Swaps in a minibinder against dTTP/UTP pyrophosphatase

The target is a bacterial dTTP/UTP pyrophosphatase.

Target sequence: MPLILASASPRRKELLKQIGVECWVVPSEIEEEQLPGEDPVRYALRLATDKAREVAGRYPSRLVLGADTIVLLDQAILEKPLTRPRARQMLRQLSGRENVVITAFALVLQERDLLIRRWVETRVKMKALTEREIEGYLDTGEPLDKAGAYGIQGKGVLLVESIQGCYTNVVGLPLPALAEALGEIGIALW

Starting binder sequence: MVGEAFDSPLVEVLLRRRERDRFIVEYRTEAEGRELEDALRFVREVLRRLQRRYPNARFRLVRR

Co-folded model of the target and the binder:
Amino acid sequence: MPLILASASPRRKELLKQIGVECWVVPSEIEEEQLPGEDPVRYALRLATDKAREVAGRYPSRLVLGADTIVLLDQAILEKPLTRPRARQMLRQLSGRENVVITAFALVLQERDLLIRRWVETRVKMKALTEREIEGYLDTGEPLDKAGAYGIQGKGVLLVESIQGCYTNVVGLPLPALAEALGEIGIALW
Amino acid sequence: MVGEAFDSPLVEVLLRRRERDRFIVEYRTEAEGRELEDALRFVREVLRRLQRRYPNARFRLVRR
């Protein structure tokens, strides 16, 4: 039976398809607010876990995958900008600098009391961006629903100078770490 | 960097892989007295499970 992806992200669905993992998408309905004093890793882990658990409560016999991706610049979390002016501001902040992408994921199978929670950190170096590049990227519409106002998949790849770590982690789901976690529960991908 | 989390009502435990066979186990708790003893028992249980899973690895335990 396919696993349930508790995420509306098309990028995560595409990533699972890339490695031959069929999934049903069931978006979660949880509040996504950082708790006071909550460090970024714990924040991402909590959101990934909460998404997976909420959906797993509705499908207790199915393996559910939840995930959450955040972008850190220095010690600040850059959320989804949702508006063009906010996205522009974020891209200017990221320009020429290194940020850290953290994706956390959780695997839940409620009827078996299965819970695996992991995260992956990847360093992303952004080009020094001209205003023309920023406006051109904003025109694509890609930035608005992505943490930090960019995605490395799609045209956002043109803004990234280099990465140190896992590429699919930056897209939104660290496939090598996920494959390892799946293998530990008896699901092999080759 | 790849990490894994283990939680109980009394303590949060994070495993961070620094290298192929070198890990840091961080834990955080607000528990005191007898509850601290229970929190530390959970940390030791997690460490024991990790040592079985990674028998050739080295672990460093850190309280945050």

Nothing here was measured; the structures and all effects on binding are a model's predictions.

The first round makes the swap Gly3→Leu in the binder's first strand, where the glycine forms a backbone hydrogen bond with target Trp119. When it is introduced, predicted binding is greatly weakened, and the starting design remains the parent, the best design so far. The model can no longer place the binder reliably, possibly because a bulky side chain keeps the two backbones from pairing.

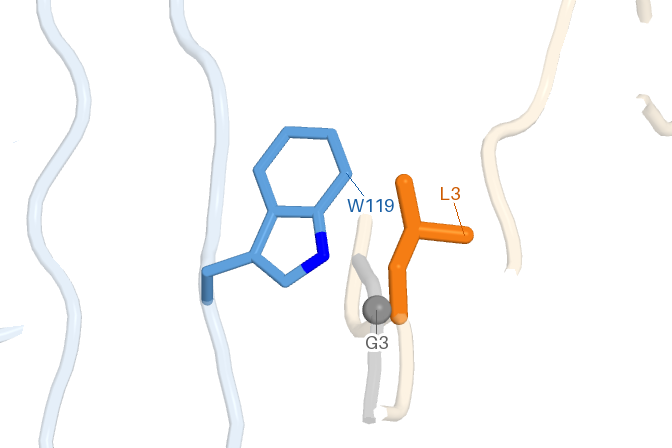
Gly3→Leu beside target Trp119, with the old residue in gray, the new in orange and the target in blue. Each close-up shows one of several predicted models, with close polar atoms joined by dashes; the text counts only contacts that most of the models share.

Farther along that strand, Asp7→Leu replaces a residue salt-bridged to target Arg117. The model expects essentially unaltered binding, so the parent stays. The leucine lies against the same arginine, and that packing may make up for the lost charge pair.

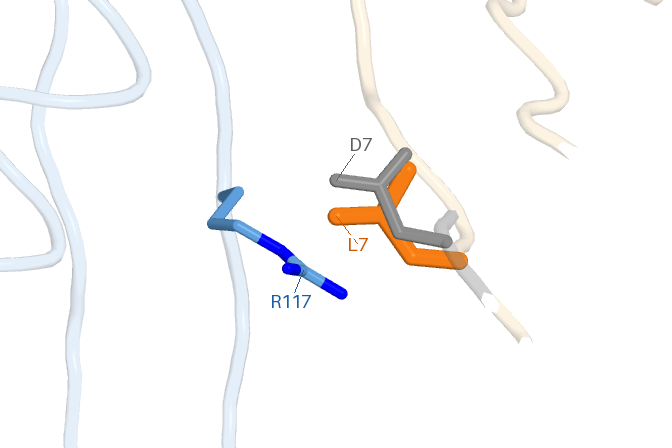
Asp7→Leu with target Arg117.

Leu10→Phe changes a loop residue that has no consistent contact with the target. The variant is predicted to engage about as strongly as the parent and is not kept. The phenylalanine finds no partner either, so its ring presumably has nothing to contribute.

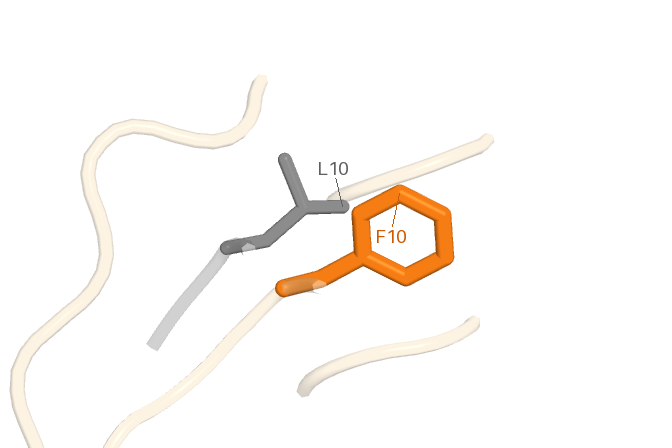
Leu10→Phe, with no target residue near enough to draw.

Phe6→Glu alters a first-strand side chain that also lacks a steady partner. By the model's account it likely has no effect on binding, and it is set aside. The glutamate only grazes target Arg117, without forming a salt bridge.

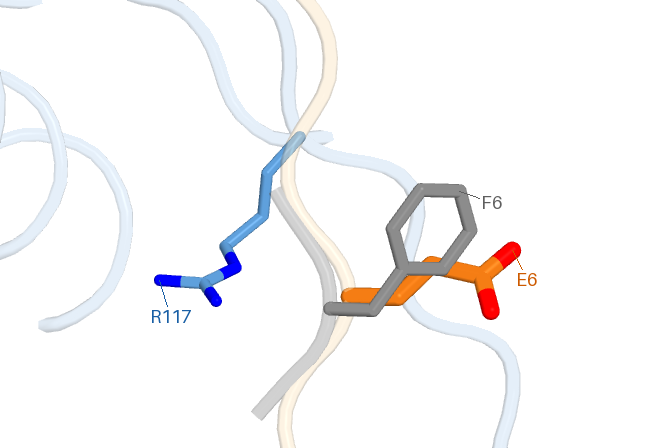
Phe6→Glu with target Arg117.

At the binder's C-terminus, Arg64→Gln removes a positive charge lying near target Arg42. Predicted affinity probably stays level, and the parent is retained. The glutamine makes no lasting contact, and I suspect that any repulsion at a chain end costs little.

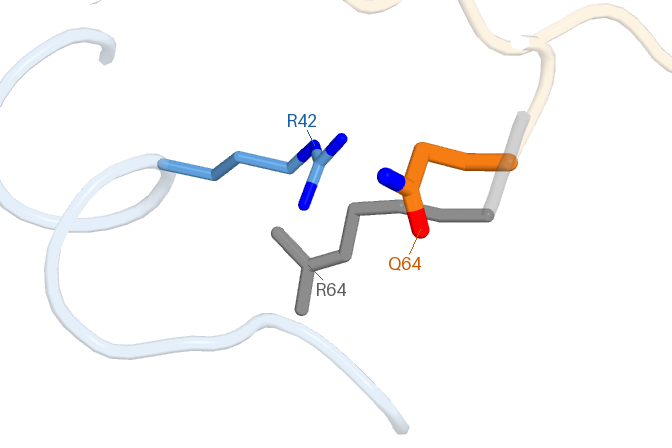
Arg64→Gln with target Arg42.

In the second strand, Leu15→Met replaces a residue that just brushes target Trp119. The computed change in binding is an increase, and this variant becomes the parent. Methionine's contact is equally marginal, so it does not explain the gain. Binder Glu12 now packs against target Arg42, but that also happens with Asp7→Leu, to no benefit.

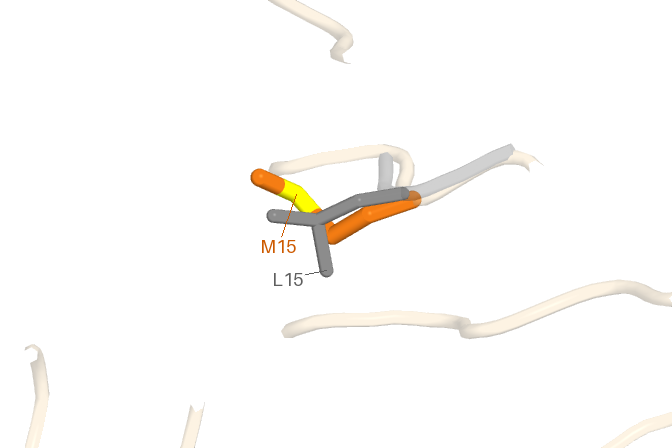
Leu15→Met, with no target residue near enough to draw.

Next door, Leu14→Ile changes a side chain resting on target Trp119. With this swap in the parent, predicted binding is weakened, so leucine stays. Isoleucine still reaches the tryptophan, and the contacts alone give no reason for the loss. Branching closer to the backbone may fit this surface less well.

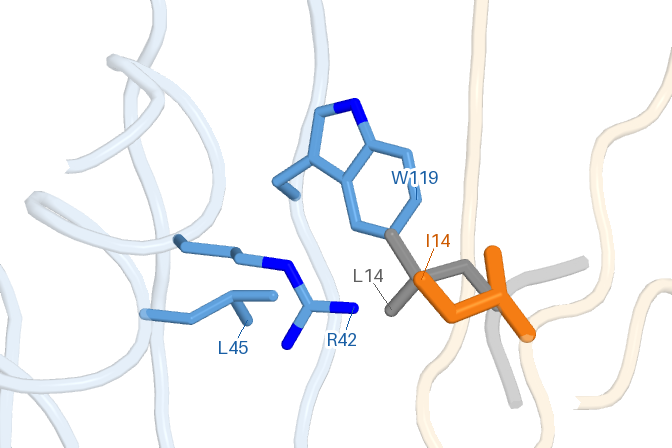
Leu14→Ile among target Arg42, Leu45 and Trp119.

In the third strand, Arg28→Phe replaces another positive residue close to target Arg42. The model expects improved binding, and the swap is carried forward. The phenylalanine packs against Arg42, while binder Glu12 gains a salt bridge to target Arg117. A likely reading is that repulsion gives way to favorable contact, since aromatic rings sit well against arginine.

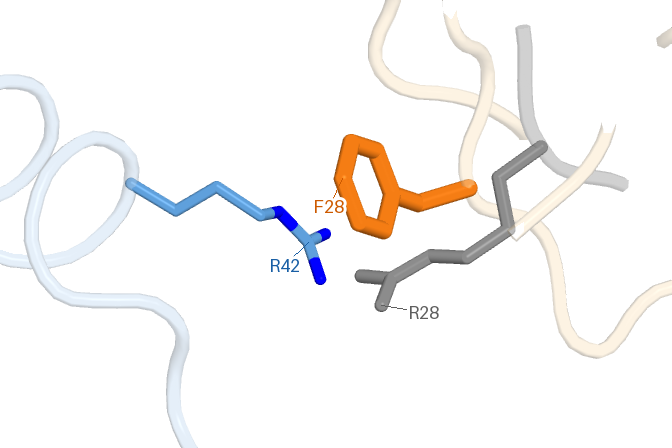
Arg28→Phe with target Arg42.

Asp7→Lys/Met15→Ala changes both the aspartate bridged to target Arg117 and the methionine at the fringe of target Trp119. The variant is predicted to engage more strongly than the parent and replaces it. Both new residues only skim those partners, and the added contacts lie elsewhere: binder Leu14 meets target Val41, binder Arg17 bridges to target Glu180, and binder Phe28 reaches target Asp39. The binder may settle a little differently, though neither swap can take the credit alone.

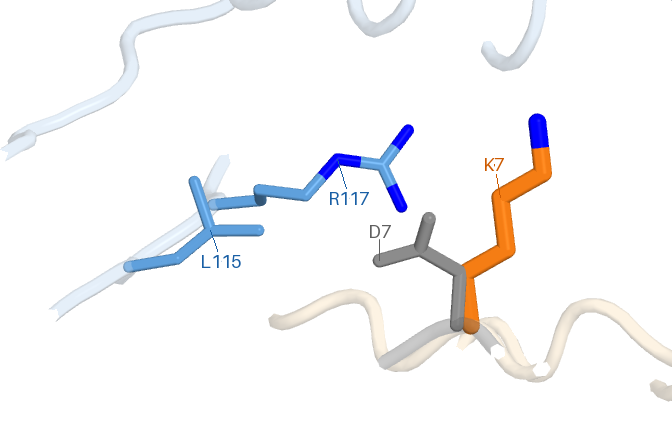
Asp7→Lys with target Leu115 and Arg117.

Glu12→Asn alters the second-strand residue that packs against target Arg42 and forms salt bridges with both Arg42 and Arg117. The model indicates that this likely cuts binding sharply, and the swap is dropped. Asparagine hardly reaches either arginine, and binder Phe28 and Arg64 lose their contacts with target Asp39. A shorter, neutral side chain seems unable to hold this basic patch.

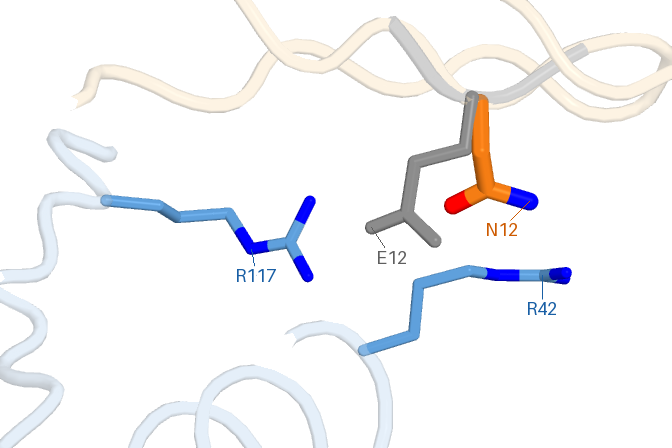
Glu12→Asn with target Arg42 and Arg117.

Lys7→Ile/Arg18→Glu replaces a lysine in glancing contact with target Arg117 and a second-strand arginine with no regular partner. Computed affinity probably remains level with the parent, which stays. Isoleucine packs against Arg117 and the glutamate remains unengaged, while binder Arg17 and Phe28 let go of target Glu180 and Asp39, respectively. The gain and losses may cancel.

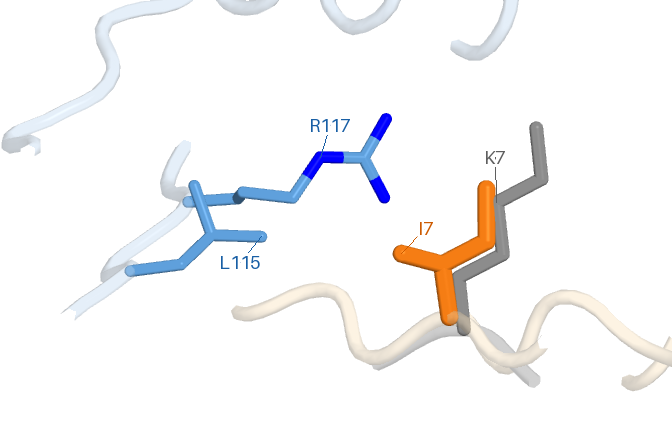
Lys7→Ile with target Leu115 and Arg117.

Ser8→Asn changes a first-strand residue without a stable target contact. The model predicts no real change in binding, and serine is retained. Asparagine is just as uninvolved, which probably accounts for the result.

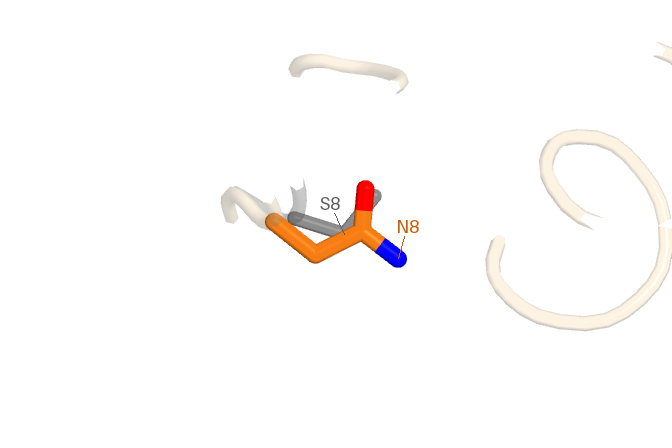
Ser8→Asn, with no target residue near enough to draw.

Glu4→Asp shortens a first-strand side chain that lies against target Arg118 and forms a salt bridge with it. When it is introduced, predicted binding is essentially unchanged, and the parent stands. Aspartate preserves both interactions, suggesting that either acid has enough reach.

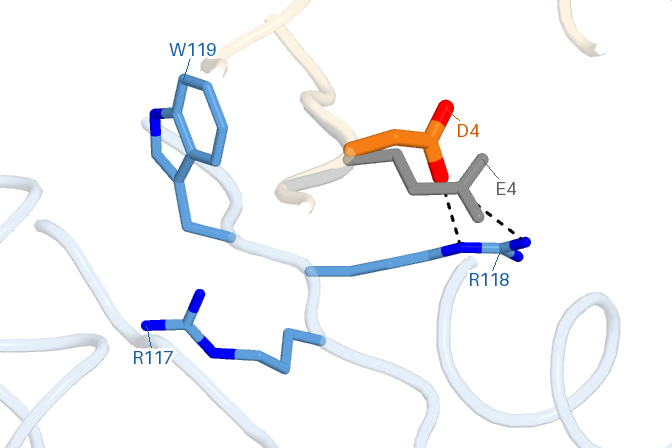
Glu4→Asp with target Arg117, Arg118 and Trp119.

Ala5→Arg replaces a first-strand residue tucked against target Leu45 and Arg117, with a backbone hydrogen bond to the latter. The model expects greatly diminished binding, so alanine stays. No dependable arrangement of the complex emerges. A long, positive side chain is plausibly both too large for the space and unwelcome beside Arg117.

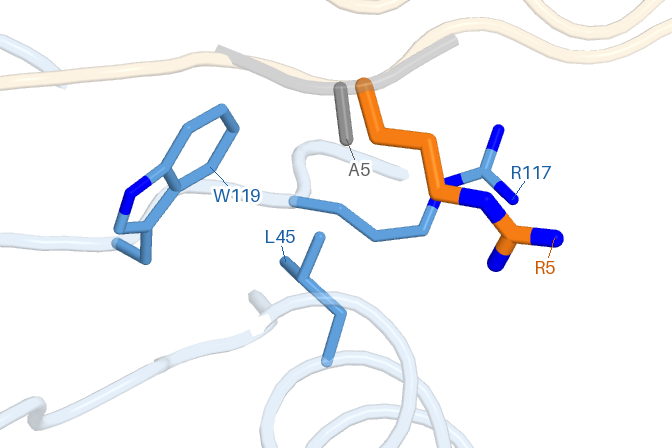
Ala5→Arg among target Leu45, Arg117 and Trp119.

Val2→Glu/Glu26→Arg changes a first-strand valine resting on target Val120 and a third-strand glutamate with no steady contact. The variant is predicted to engage less strongly than the parent and is discarded. Binder Glu2 still touches Val120 but brings its charge near target Glu180. Binder Arg26 gains a salt bridge to target Asp39 as binder Arg64 loses its own, and binder Met1 stops packing against target Trp119 and Glu121. Repulsion between the acids could be responsible, but the swaps are not tested separately.

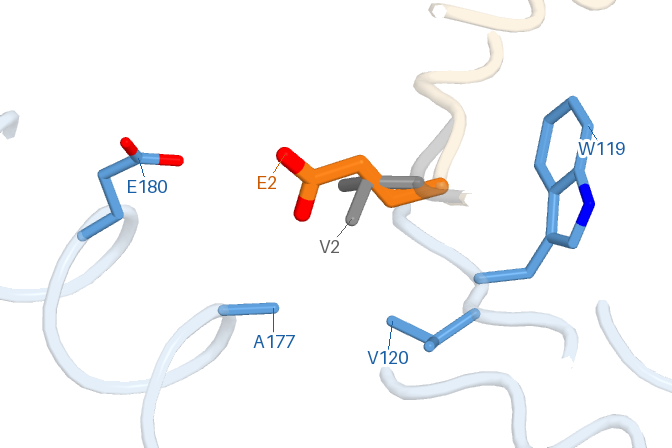
Val2→Glu with target Trp119, Val120, Ala177 and Glu180.

Ala5→Glu/Phe28→Asp replaces the alanine against target Leu45 and Arg117, together with the ring against target Asp39 and Arg42. Modelled affinity probably sinks far below the parent's, and neither swap is kept. Binder Glu5 retains the alanine's contacts and bridges to Arg117, but binder Glu12 loses its bridge to that residue, and Asp28 scarcely meets Arg42. Binder Leu14 also leaves target Val41, and binder Arg16 loses its salt bridge to target Glu121. Crowding at position 5, loss of the ring, or both may outweigh the new charge pair.

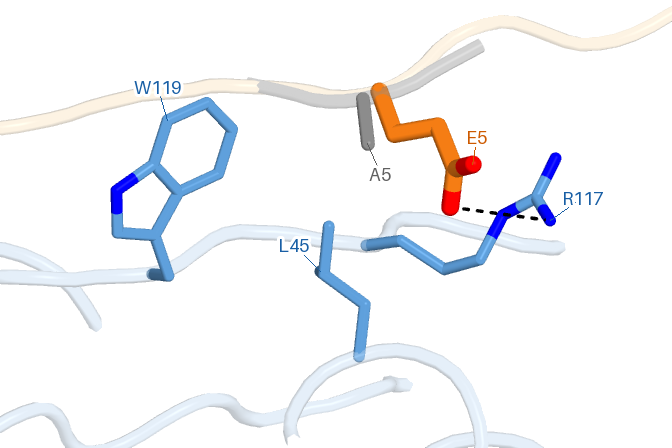
Ala5→Glu among target Leu45, Arg117 and Trp119.

Glu12→Ser returns to the glutamate spanning target Arg42 and Arg117. The computed change in binding is a large decrease, and the parent is retained. Serine makes only faint contact with Arg42, and binder Arg64 loses its bridge to target Asp39. As with asparagine, the likely trouble is the loss of both charge and reach.

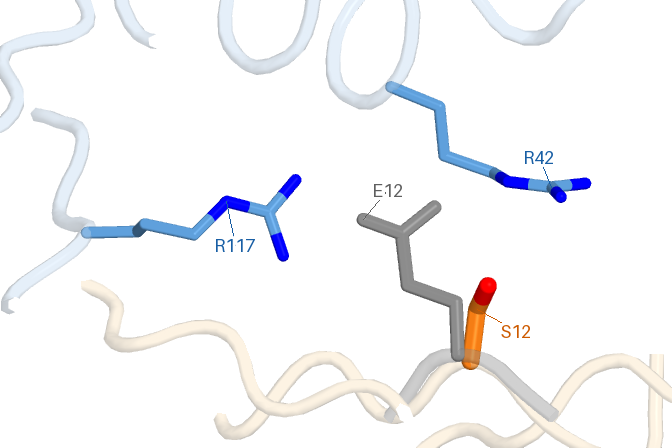
Glu12→Ser with target Arg42 and Arg117.

Ala5→Leu/Phe6→Glu changes the alanine packed against target Leu45 and Arg117, along with its neighbor, which in this parent brushes Arg117. When the pair is introduced, predicted binding is greatly weakened, and the parent stays. Leucine keeps the packing and backbone bond, and Glu6 remains peripheral. However, binder Glu12 loses its packing with target Arg42 and its bridge to Arg117, binder Leu14 leaves target Val41, and binder Lys7 brings its positive charge up against Arg117. Phe6→Glu alone is neutral in an earlier parent, so leucine's bulk is the likelier cause.

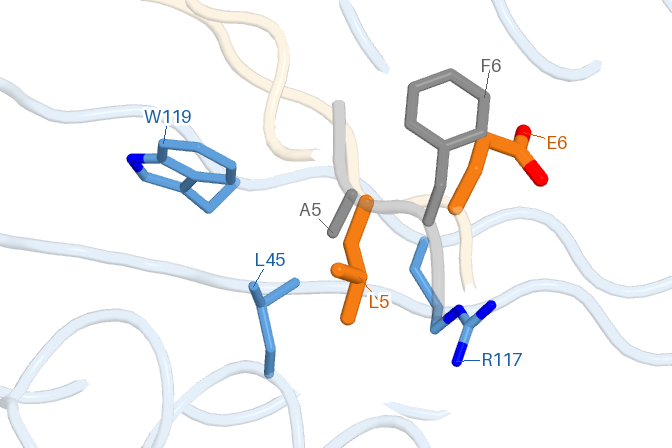
Ala5→Leu/Phe6→Glu with target Leu45, Arg117 and Trp119.

The best design overall comes from the ninth round and carries Asp7→Lys/Leu15→Ala/Arg28→Phe relative to the start. It is predicted to bind far better than the starting design, and its interface is modelled with confidence.

Final binder sequence: MVGEAFKSPLVEVLARRRERDRFIVEYFTEAEGRELEDALRFVREVLRRLQRRYPNARFRLVRR

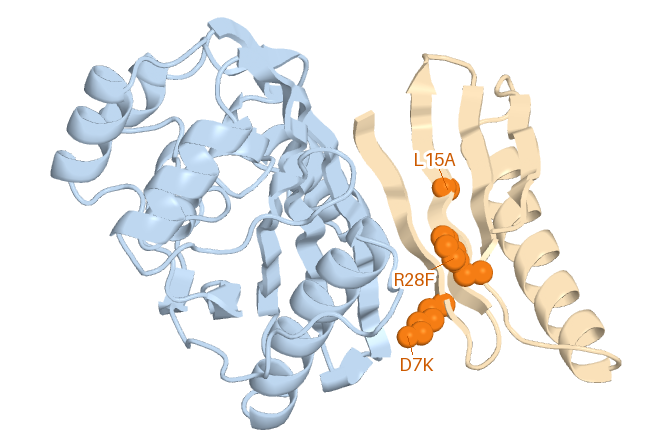
The final complex, with the target in pale blue, the binder in pale orange and side chains that differ from the start as orange spheres.

The predictions favor a binder whose first strand pairs with the target's, with backbone hydrogen bonds from binder Met1, Gly3 and Ala5 to target Glu121, Trp119 and Arg117, respectively. Positions 3 and 5 appear to need very small residues, since every variant enlarging either fares far worse. Position 4 accepts either acid opposite target Arg118, and position 2 is probably best left hydrophobic against target Val120.

Beyond that strand, the model favors a long acidic side chain at position 12 between target Arg42 and Arg117, leucine over isoleucine at 14 against target Val41 and Trp119, and phenylalanine over arginine at 28 beside Arg42. Binder Arg16, Arg17, Arg53 and Arg64 add salt bridges to target Glu121, Glu180, Glu184 and Asp39, though their separate worth is untested. Binder positions 6, 7, 8 and 10 tolerate the single swaps tried. The predictions argue against crowding the paired strand, trading Glu12 for a short neutral residue, and adding a salt bridge at the expense of contacts already in place.